Designing a nanobody against a HicB-like protein

The site on this HicB-like protein from Pasteurellaceae posed a problem of mixed chemistry. Acidic side chains lined a helical stretch, while nearby strands interspersed hydrophobic groups with charges of both signs. A binder had to cover nonpolar surface without stranding those charges away from water or a partner.

Target sequence: MATKQQPNIIYIDHYPAIVSYVPELKMFRGKFLNTTGYCDFIADSVVGLYQEGKISLDEYLADCRENGIVAFEQEKQKTFTLRYDETLSELVTQQAKARGISINHLIIEAIEQHLAQRL

Starting nanobody: QVQLVESGGGLVQAGGSLRLSCAASGRTSSTNSMAWFRQAPGKEREFVAAVLRGSRTIYADSVKGRFTISRDNAKNTVFLQMNSLKPEDTAVYYCAAGRGYQPVIEPEEVAYWGQGTQVTVSS

Modelled complex:
Amino acid sequence: MATKQQPNIIYIDHYPAIVSYVPELKMFRGKFLNTTGYCDFIADSVVGLYQEGKISLDEYLADCRENGIVAFEQEKQKTFTLRYDETLSELVTQQAKARGISINHLIIEAIEQHLAQRL
Amino acid sequence: QVQLVESGGGLVQAGGSLRLSCAASGRTSSTNSMAWFRQAPGKEREFVAAVLRGSRTIYADSVKGRFTISRDNAKNTVFLQMNSLKPEDTAVYYCAAGRGYQPVIEPEEVAYWGQGTQVTVSS
């Protein structure tokens, strides 16, 4: 496996984790995303990463359940000003109304659909 | 809040052994990974060994086979048995603890540091 400085994403039980190589230890490290606590794992092989990640995830979720802790952070909202011309604004408004959703929801959905195409 | 107190350092001849202890106190139920780091004069603090959740262990290459980390969960104490000591093992040894289930292998990941204990290995 080629050594990289940048993290990679893997999925364990459909949960994403960022993986990086730790050269000083000759090991791979994973960290599950968006956890409220720390749910990390480490292994010396790719197969080991999936094994250790599954163990860490299962223990983390069980501990959260037992202690009444929400395992994943609530989605943090970001805001910014979106500027677009009046013609687009009318179309966005009409489409949001036709679907019974907010303009904010329609835009988020469009972004999510666009990003899914580029995976 | 977690407080870490190291003990067991000292002066030893090359080839000798020392056993370091680190007692954790305070709210330790939220710390699952404990580690030892060391810092030699003029060098950066470096990872030595860690014990993770489920008693799994990790060692830096330079100490593998010579050092053994262990943990007494009932007493919230971690130990570092150092055998076949070399002059290059001379350093201040620090106990470290992370938050939750995070493996503590980088100094930036450490949530709590001990004060350190000096280990000096003479030739």
């Amino acid at each position: 496996m080629a050594t990289k400085q940048q993290p990679n994403i893997i999925y364990i039980d459909h949960y994403p984790a960022i993986v990086s190589y730790v050269p000083e230890l000759k090991m791979f490290r994973g960290k599950f995303l968006n956890t409220t606590g720390y749910c990390d794992f480490i292994a010396d092989s790719v197969v080991g990463l999936y094994q250790e990640g599954k163990i860490s995830l299962d223990e983390y979720l069980a501990d959260c359940r037992e202690n009444g802790i929400v395992a994943f952070e609530q989605e943090k909202q970001k805001t910014f000003t979106l500027r677009y011309d009046e013609t687009l604004s009318e179309l966005v408004t009409q489409q949001a109304k036709a679907r019974g959703i907010s303009i904010n929801h329609l835009i988020i959905e469009a972004i999510e659909q666009h990003l899914a195409q580029r995976l | 809040q977690v407080q870490l107190v190291e003990s067991g350092g000292g002066l030893v001849q090359a080839g000798g052994s020392l056993r370091l202890s680190c007692a954790a106190s305070g709210r330790t139920s939220s710390t699952n990974s404990m580690a030892w780091f060391r810092q030699a004069p003029g060098k950066e603090r470096e990872f030595v060994a860690a014990v993770l959740r489920g008693s799994r262990t990790i060692y830096a290459d330079s100490v593998k086979g010579r050092f053994t980390i262990s943990r007494d969960n009932a007493k919230n104490t971690v130990f570092l048995q150092m055998n076949s000591l070399k002059p290059e093992d001379t350093a201040v040894y620090y106990c470290a603890a992370g938050r939750g289930y995070q493996p503590v292998i980088e100094p930036e990941e450490v949530a709590y540091w001990g004060q350190g204990t000096q280990v000096t290995v003479s030739s």

All structures, and all verdicts on whether a swap helped, hurt or preserved binding, were computed rather than measured. Numbering runs sequentially along each chain, not by an antibody scheme. Swapped residues belong to the binder, and the partners they touched belong to the target.

1. The first trial changed arginine 99 to tryptophan and proline 103 to glycine in CDR3, the third binding loop. The starting nanobody had no reliable pose from which to read contacts. The pair was predicted to be neutral. The variant could not be placed reliably either, and the starting sequence stayed.

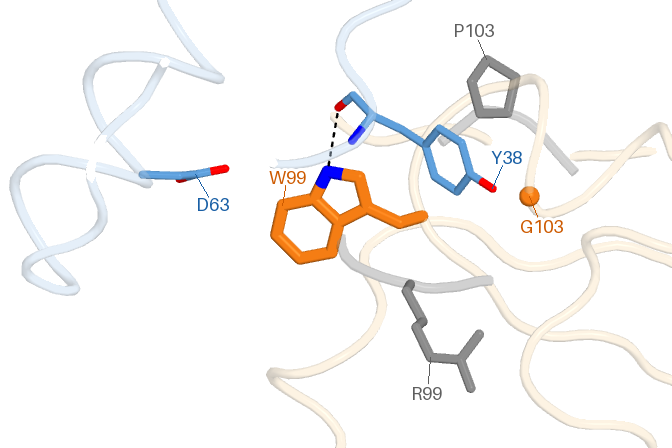
Arginine 99 to tryptophan and proline 103 to glycine near target Tyr38 and Asp63, with the old binder laid onto the new pose (old side chains gray, new orange, target blue). Throughout, dashed lines are the polar contacts of just the one model drawn; the text goes by what most predictions agree on, which may be fewer bonds.

2. Glutamate 106 to aspartate and alanine 111 to proline, also in CDR3, likewise began without known contacts. The modelled interface improved, and both swaps were carried forward. A pose emerged, although neither new residue touched the target steadily. Contacts did not explain the gain; proline may have restricted the loop's shape.

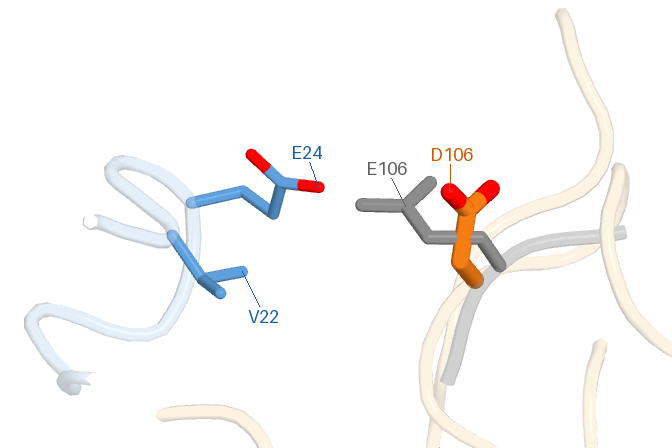
Glutamate 106 to aspartate, with target Val22 and Glu24.

3. In CDR2, the swaps were arginine 53 to glycine and isoleucine 58 to valine. Arg53 had rested against target Ile55 and formed a salt bridge with Glu59, while Ile58 had covered Met27 and Ile42. The variant underperformed in silico and was dropped. Its pose was uncertain, plausibly because a charge pair and some hydrophobic surface went together.

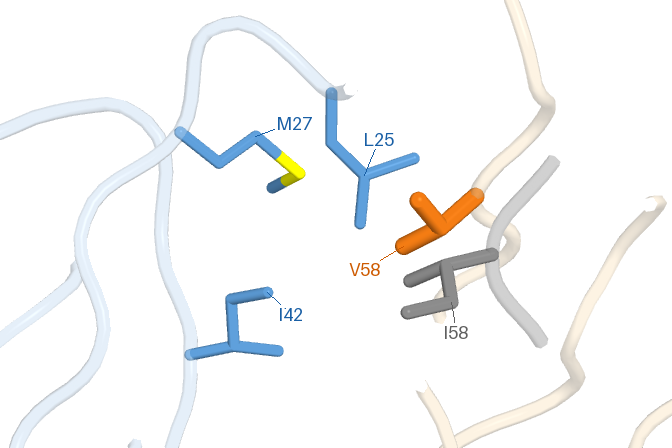
Isoleucine 58 to valine, with target Leu25, Met27 and Ile42.

4. Arginine 99 to valine came with proline 103 to tryptophan. Arg99 had touched target Tyr38, and Pro103 had lain against Asp40 and Ile42. Predicted binding was about the same, so neither was kept. Val99 still met Tyr38, while Trp103 added Phe41 and a backbone hydrogen bond to Asp40. Binder Ile105 gained target Arg29, but binder Arg56 lost its hydrogen bond to Ile42, so gains and losses may have cancelled.

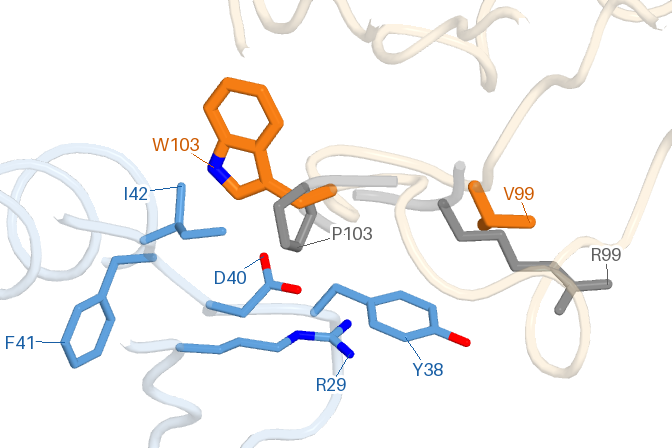
Arginine 99 to valine and proline 103 to tryptophan, with target Tyr38, Asp40, Phe41 and Ile42.

5. Next came glutamine 102 to aspartate and proline 103 to serine. Gln102 had only grazed target Tyr38 and Asp40, beside the proline's contacts with Asp40 and Ile42. This pair was predicted to be neutral and was set aside. In a shifted pose, Asp102 paired with Arg29 but approached the like-charged Asp40, and Ser103 met Tyr38. Binder Arg27 and Ser29 reached target Asp63, perhaps offsetting the hydrophobic contacts lost by binder Phe47 and Ile58.

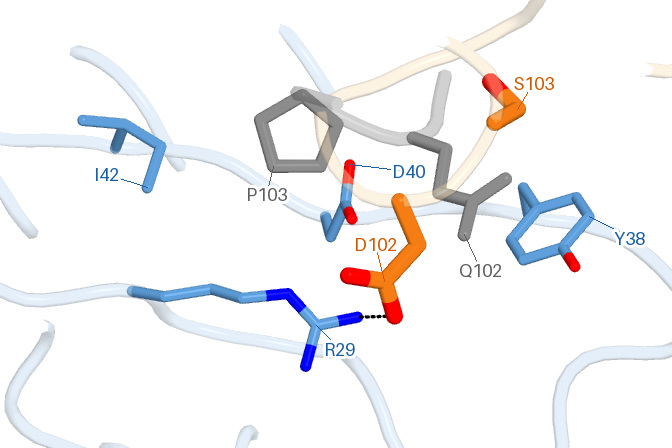
Glutamine 102 to aspartate and proline 103 to serine, with target Arg29, Tyr38, Asp40 and Ile42.

6. Glycine 100 to phenylalanine and glutamine 102 to histidine replaced two residues that had brushed target Tyr38. The variant was predicted to bind more weakly and was discarded. No dependable pose remained. A large ring may have been hard to accommodate in place of glycine, though its effect was not isolated.

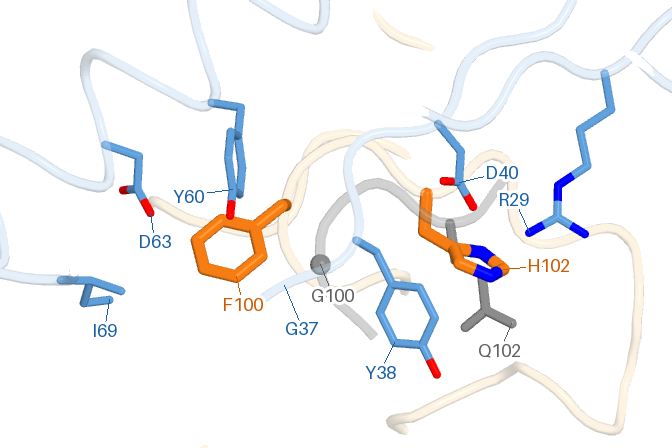
Glycine 100 to phenylalanine and glutamine 102 to histidine, with target Tyr38, Asp40, Tyr60 and Asp63.

7. Serine 55 to aspartate, in CDR2, accompanied glutamine 102 to arginine. Ser55 had lacked a steady partner, and Gln102 had lightly touched target Tyr38 and Asp40. The modelled interface improved greatly, making this the best design so far. Arg102 lay against Tyr38 and formed a salt bridge with Asp40, despite the target's positive Arg29 and Lys31 nearby. Asp55 made no steady contact, so arginine seemed the likelier contributor, although the two were not tested separately.

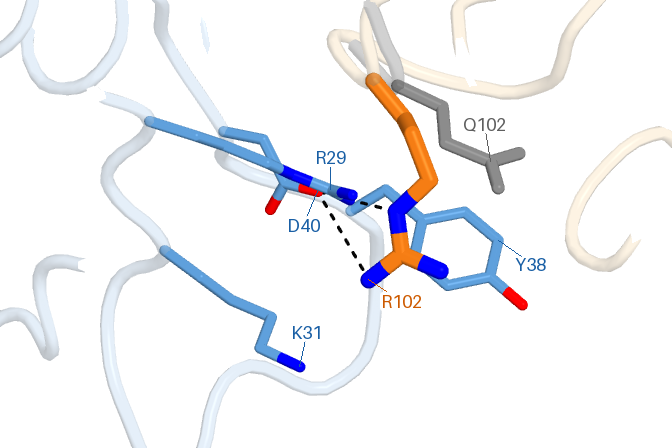
Glutamine 102 to arginine, with target Arg29, Lys31, Tyr38 and Asp40.

8. Tyrosine 101 to phenylalanine was paired with arginine 102 to valine. Tyr101 had nestled against target Glu59, Tyr60 and Asp63, hydrogen bonding to Asp63 and, backbone to backbone, to Tyr38. Arg102 had held Tyr38 and Asp40. The swaps were predicted to be strongly deleterious and were rejected. The pose became uncertain, possibly because both the hydroxyl and the positive charge facing the target's aspartates were gone.

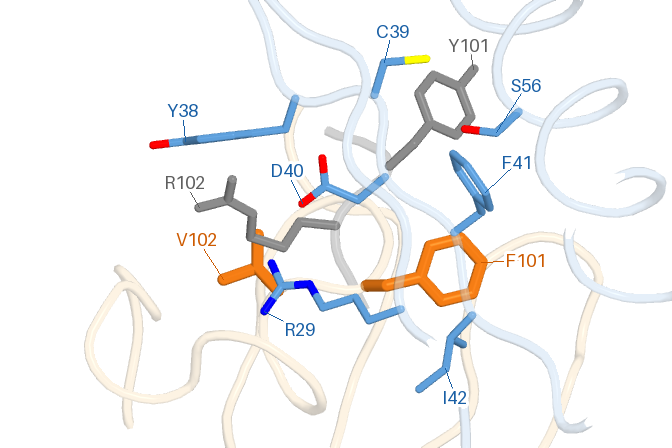
Tyrosine 101 to phenylalanine and arginine 102 to valine, laid onto the earlier pose near target Tyr38, Asp40 and Ser56.

9. The next swaps were arginine 56 to alanine and tyrosine 101 to lysine. Arg56, in CDR2, had formed a salt bridge with target Glu52 and a hydrogen bond to the Ile42 backbone; Tyr101 had leaned on the helix. By the model, this variant was far less likely to bind, and it was dropped. It had no reliable placement, perhaps because two loops lost anchors at once.

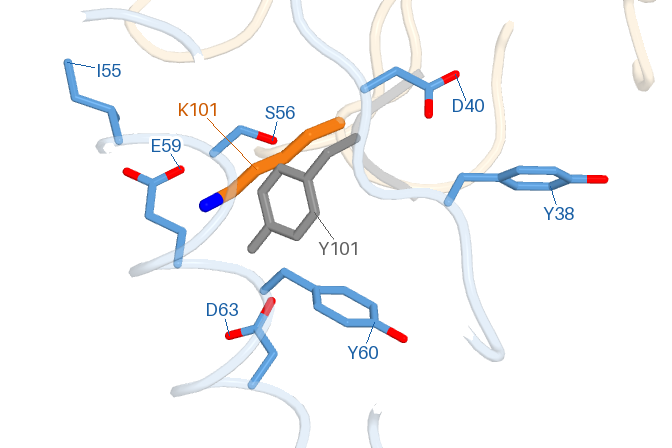
Tyrosine 101 to lysine, laid onto the earlier pose near target Glu59, Tyr60 and Asp63.

10. Tyrosine 101 to lysine recurred with glutamate 109 to aspartate, altering the helix contact and a CDR3 salt bridge to target Arg29. The modelled interface deteriorated sharply, and neither swap stayed. No contacts could be assigned. Lysine's charge may have been a poor substitute for the ring even beside an acidic helix, and the shorter aspartate may have missed Arg29.

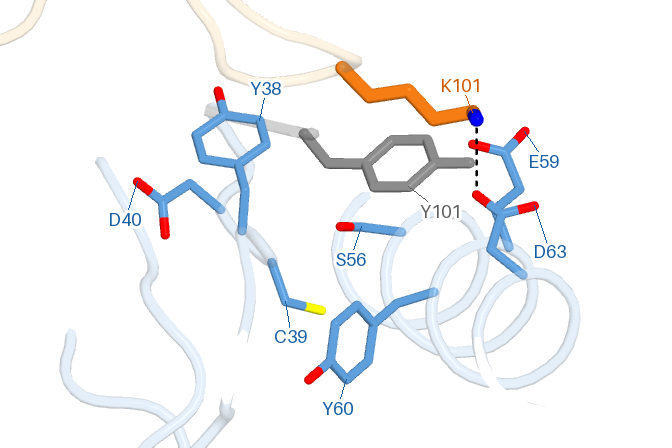
Tyrosine 101 to lysine, with target Tyr38, Glu59, Tyr60 and Asp63.

11. Arginine 56 to glycine and tyrosine 101 to glycine revisited the partners of target Glu52 and Asp63. The variant underperformed heavily in silico and was discarded. Its pose was unresolved; glycines would have removed both side chains' contacts and probably loosened the loops.

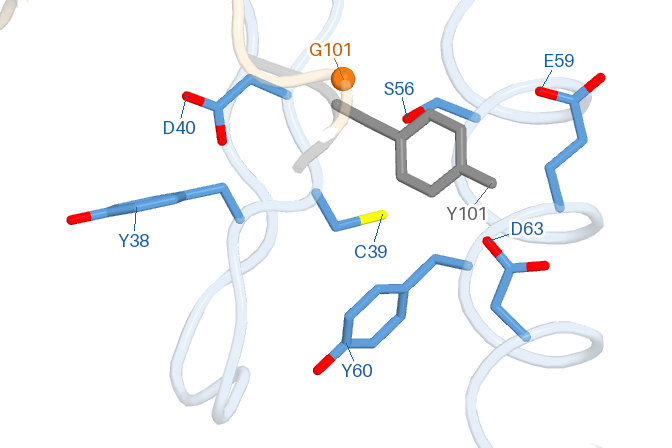
Tyrosine 101 to glycine, laid onto the earlier pose near target Glu59, Tyr60 and Asp63.

12. Arginine 56 to histidine and proline 103 to tyrosine changed residues that had shared target Ile42 and touched Glu52 and Asp40, respectively. Predicted binding was much weaker, and the pair was rejected. In a shifted pose, His56 met Met27 and Ile42 without the Glu52 salt bridge, and Tyr103 met Tyr38 and Asp40. Binder Arg53 also lost its bridge to Glu59, and binder Phe47 left Leu25. New bonds from binder Arg27 and Ser29 to Asp63 apparently could not compensate.

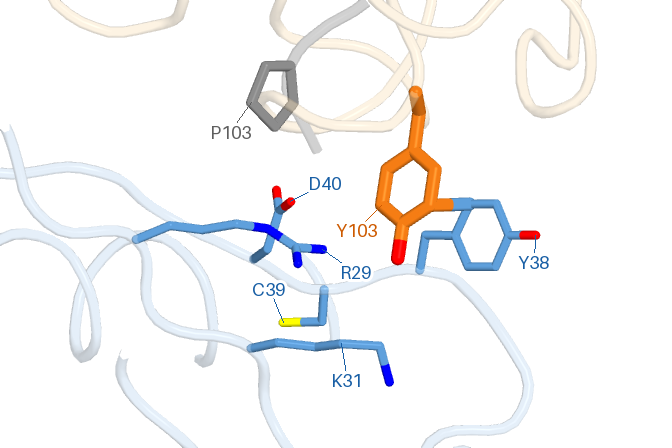
Proline 103 to tyrosine near target Tyr38 and Asp40, with the old binder laid onto the new pose.

13. Arginine 53 to lysine joined arginine 56 to tyrosine. Both arginines had paired with target Glu52, and Arg53 also with Glu59. The combination was predicted to be highly deleterious and was not kept. No pose could be trusted. Lysine preserved one charge, but arginine's reach and multiple hydrogen bond donors may have mattered at either position.

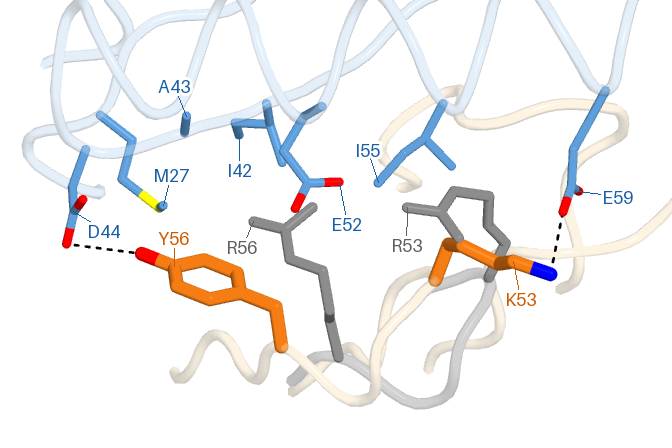
Arginine 53 to lysine and arginine 56 to tyrosine, with target Ile42, Glu52, Ile55 and Glu59.

14. Isoleucine 58 to valine was tried with proline 103 to lysine. Ile58 had covered target Leu25, Met27 and Ile42, and Pro103 had touched Asp40 and Ile42. The modelled interface deteriorated greatly, so both were dropped. The binder could not be placed. Valine may have underfilled the hydrophobic patch, or lysine brought charge too near it.

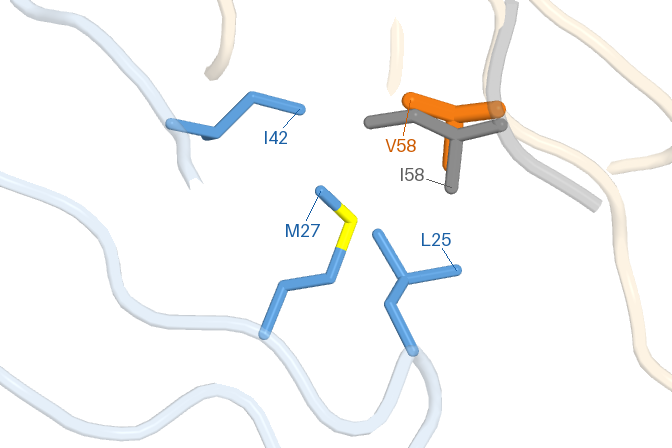
Isoleucine 58 to valine, with target Leu25, Met27 and Ile42.

15. Arginine 56 to lysine and proline 103 to arginine again altered the contacts with target Glu52, Ile42 and Asp40. The model rated binding far less likely, and the best design so far stood. Without a dependable pose the cause was unclear, but charge alone may not have sufficed at 56, or may have been unwelcome at 103.

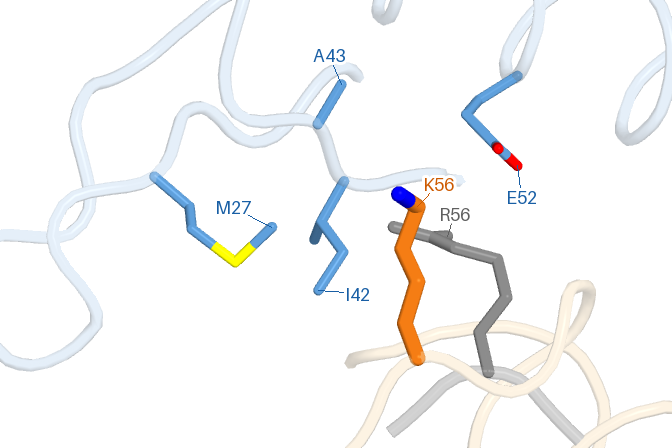
Arginine 56 to lysine, with target Met27, Ile42 and Glu52.

16. Proline 103 to threonine came with valine 104 to leucine. Pro103 had rested on target Asp40 and Ile42, whereas Val104 had no steady partner. The variant outperformed the best design so far in silico and replaced it. Thr103 hydrogen bonded to Asp40 through backbone and side chain and touched Phe41 and Ile42; Leu104 made no steady contact. Threonine's backbone NH and hydroxyl, both absent from proline, offered a plausible explanation. Elsewhere, binder framework residue Asp61 gained target Glu24 and Lys26, Tyr101's backbone bond moved from Tyr38 to Asp40, and Arg102 retained only Tyr38.

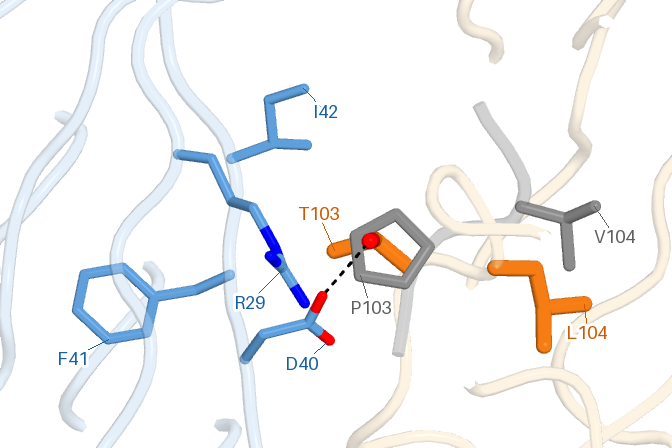
Proline 103 to threonine and valine 104 to leucine, with target Asp40, Phe41 and Ile42.

17. Arginine 56 to glutamate and arginine 102 to leucine followed. Arg56 had engaged target Glu52 and Ile42, and Arg102 had lain on Tyr38. The variant was predicted to bind far more weakly and was discarded. Its pose was uncertain. Repulsion between the new glutamate and Glu52 was a likely factor, though leucine may have contributed.

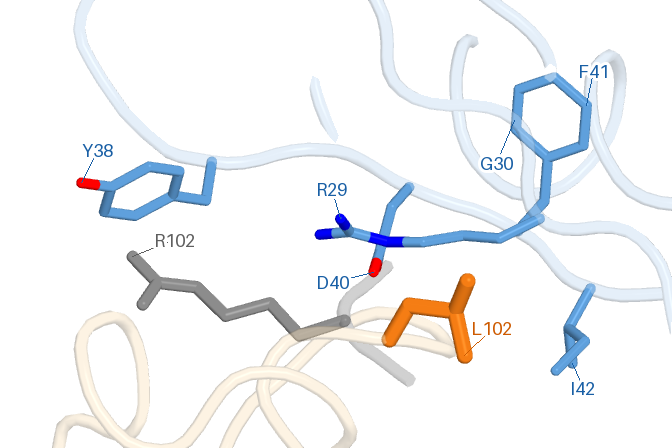
Arginine 102 to leucine, laid onto the earlier pose near target Arg29, Tyr38 and Asp40.

18. Arginine 102 to serine was combined with isoleucine 105 to glycine. These CDR3 residues had covered target Tyr38 and, for Ile105, Leu25, Arg29 and Ile42. The pair was predicted to be severely deleterious and was rejected. No reliable pose survived, probably because the small replacements left that surface uncovered.

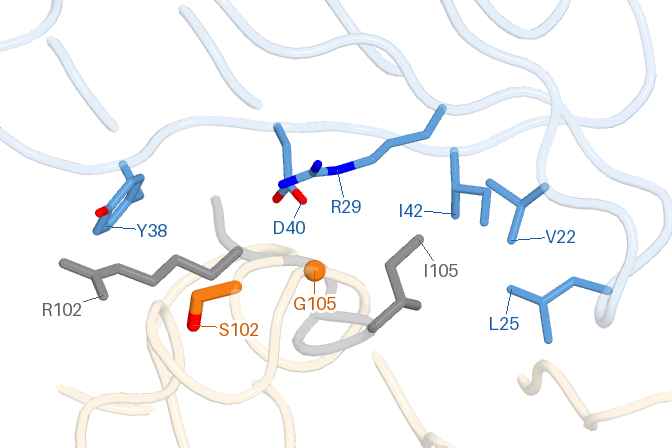
Arginine 102 to serine and isoleucine 105 to glycine, laid onto the earlier pose near target Leu25, Arg29, Tyr38 and Ile42.

The best design overall came from trial 16 and carried Asp55, Arg102, Thr103, Leu104, Asp106 and Pro111. It far outperformed the start in silico, with a confidently predicted interface.

Final nanobody: QVQLVESGGGLVQAGGSLRLSCAASGRTSSTNSMAWFRQAPGKEREFVAAVLRGDRTIYADSVKGRFTISRDNAKNTVFLQMNSLKPEDTAVYYCAAGRGYRTLIDPEEVPYWGQGTQVTVSS

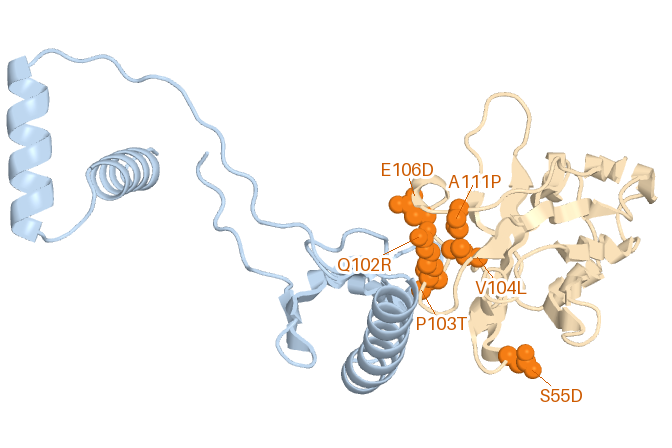
The final complex, with the target pale blue, the binder pale orange and side chains differing from the start as orange spheres.

Along the target's acidic helix, the predictions favored binder arginines at 53 and 56 facing Glu52, with Arg99 and the ring and hydroxyl of Tyr101 facing Asp63. On the strands, they favored a small hydrogen bonding residue, Thr103, beside target Asp40, and hydrophobic Phe47, Ile58 and Ile105 over the patch formed by target Leu25, Met27 and Ile42. The binder's long Arg102 covered Tyr38, while its acidic Asp61 met Lys26 and its Glu109 met Arg29 and Lys31.

Because swaps came in pairs, individual preferences remained inferences. With that caution, the predictions argued against replacing binder Arg53, Arg56 or Tyr101, even with similar residues, against shortening Ile58, Arg102 or Ile105, and against bulk at 100 or positive charge at 103.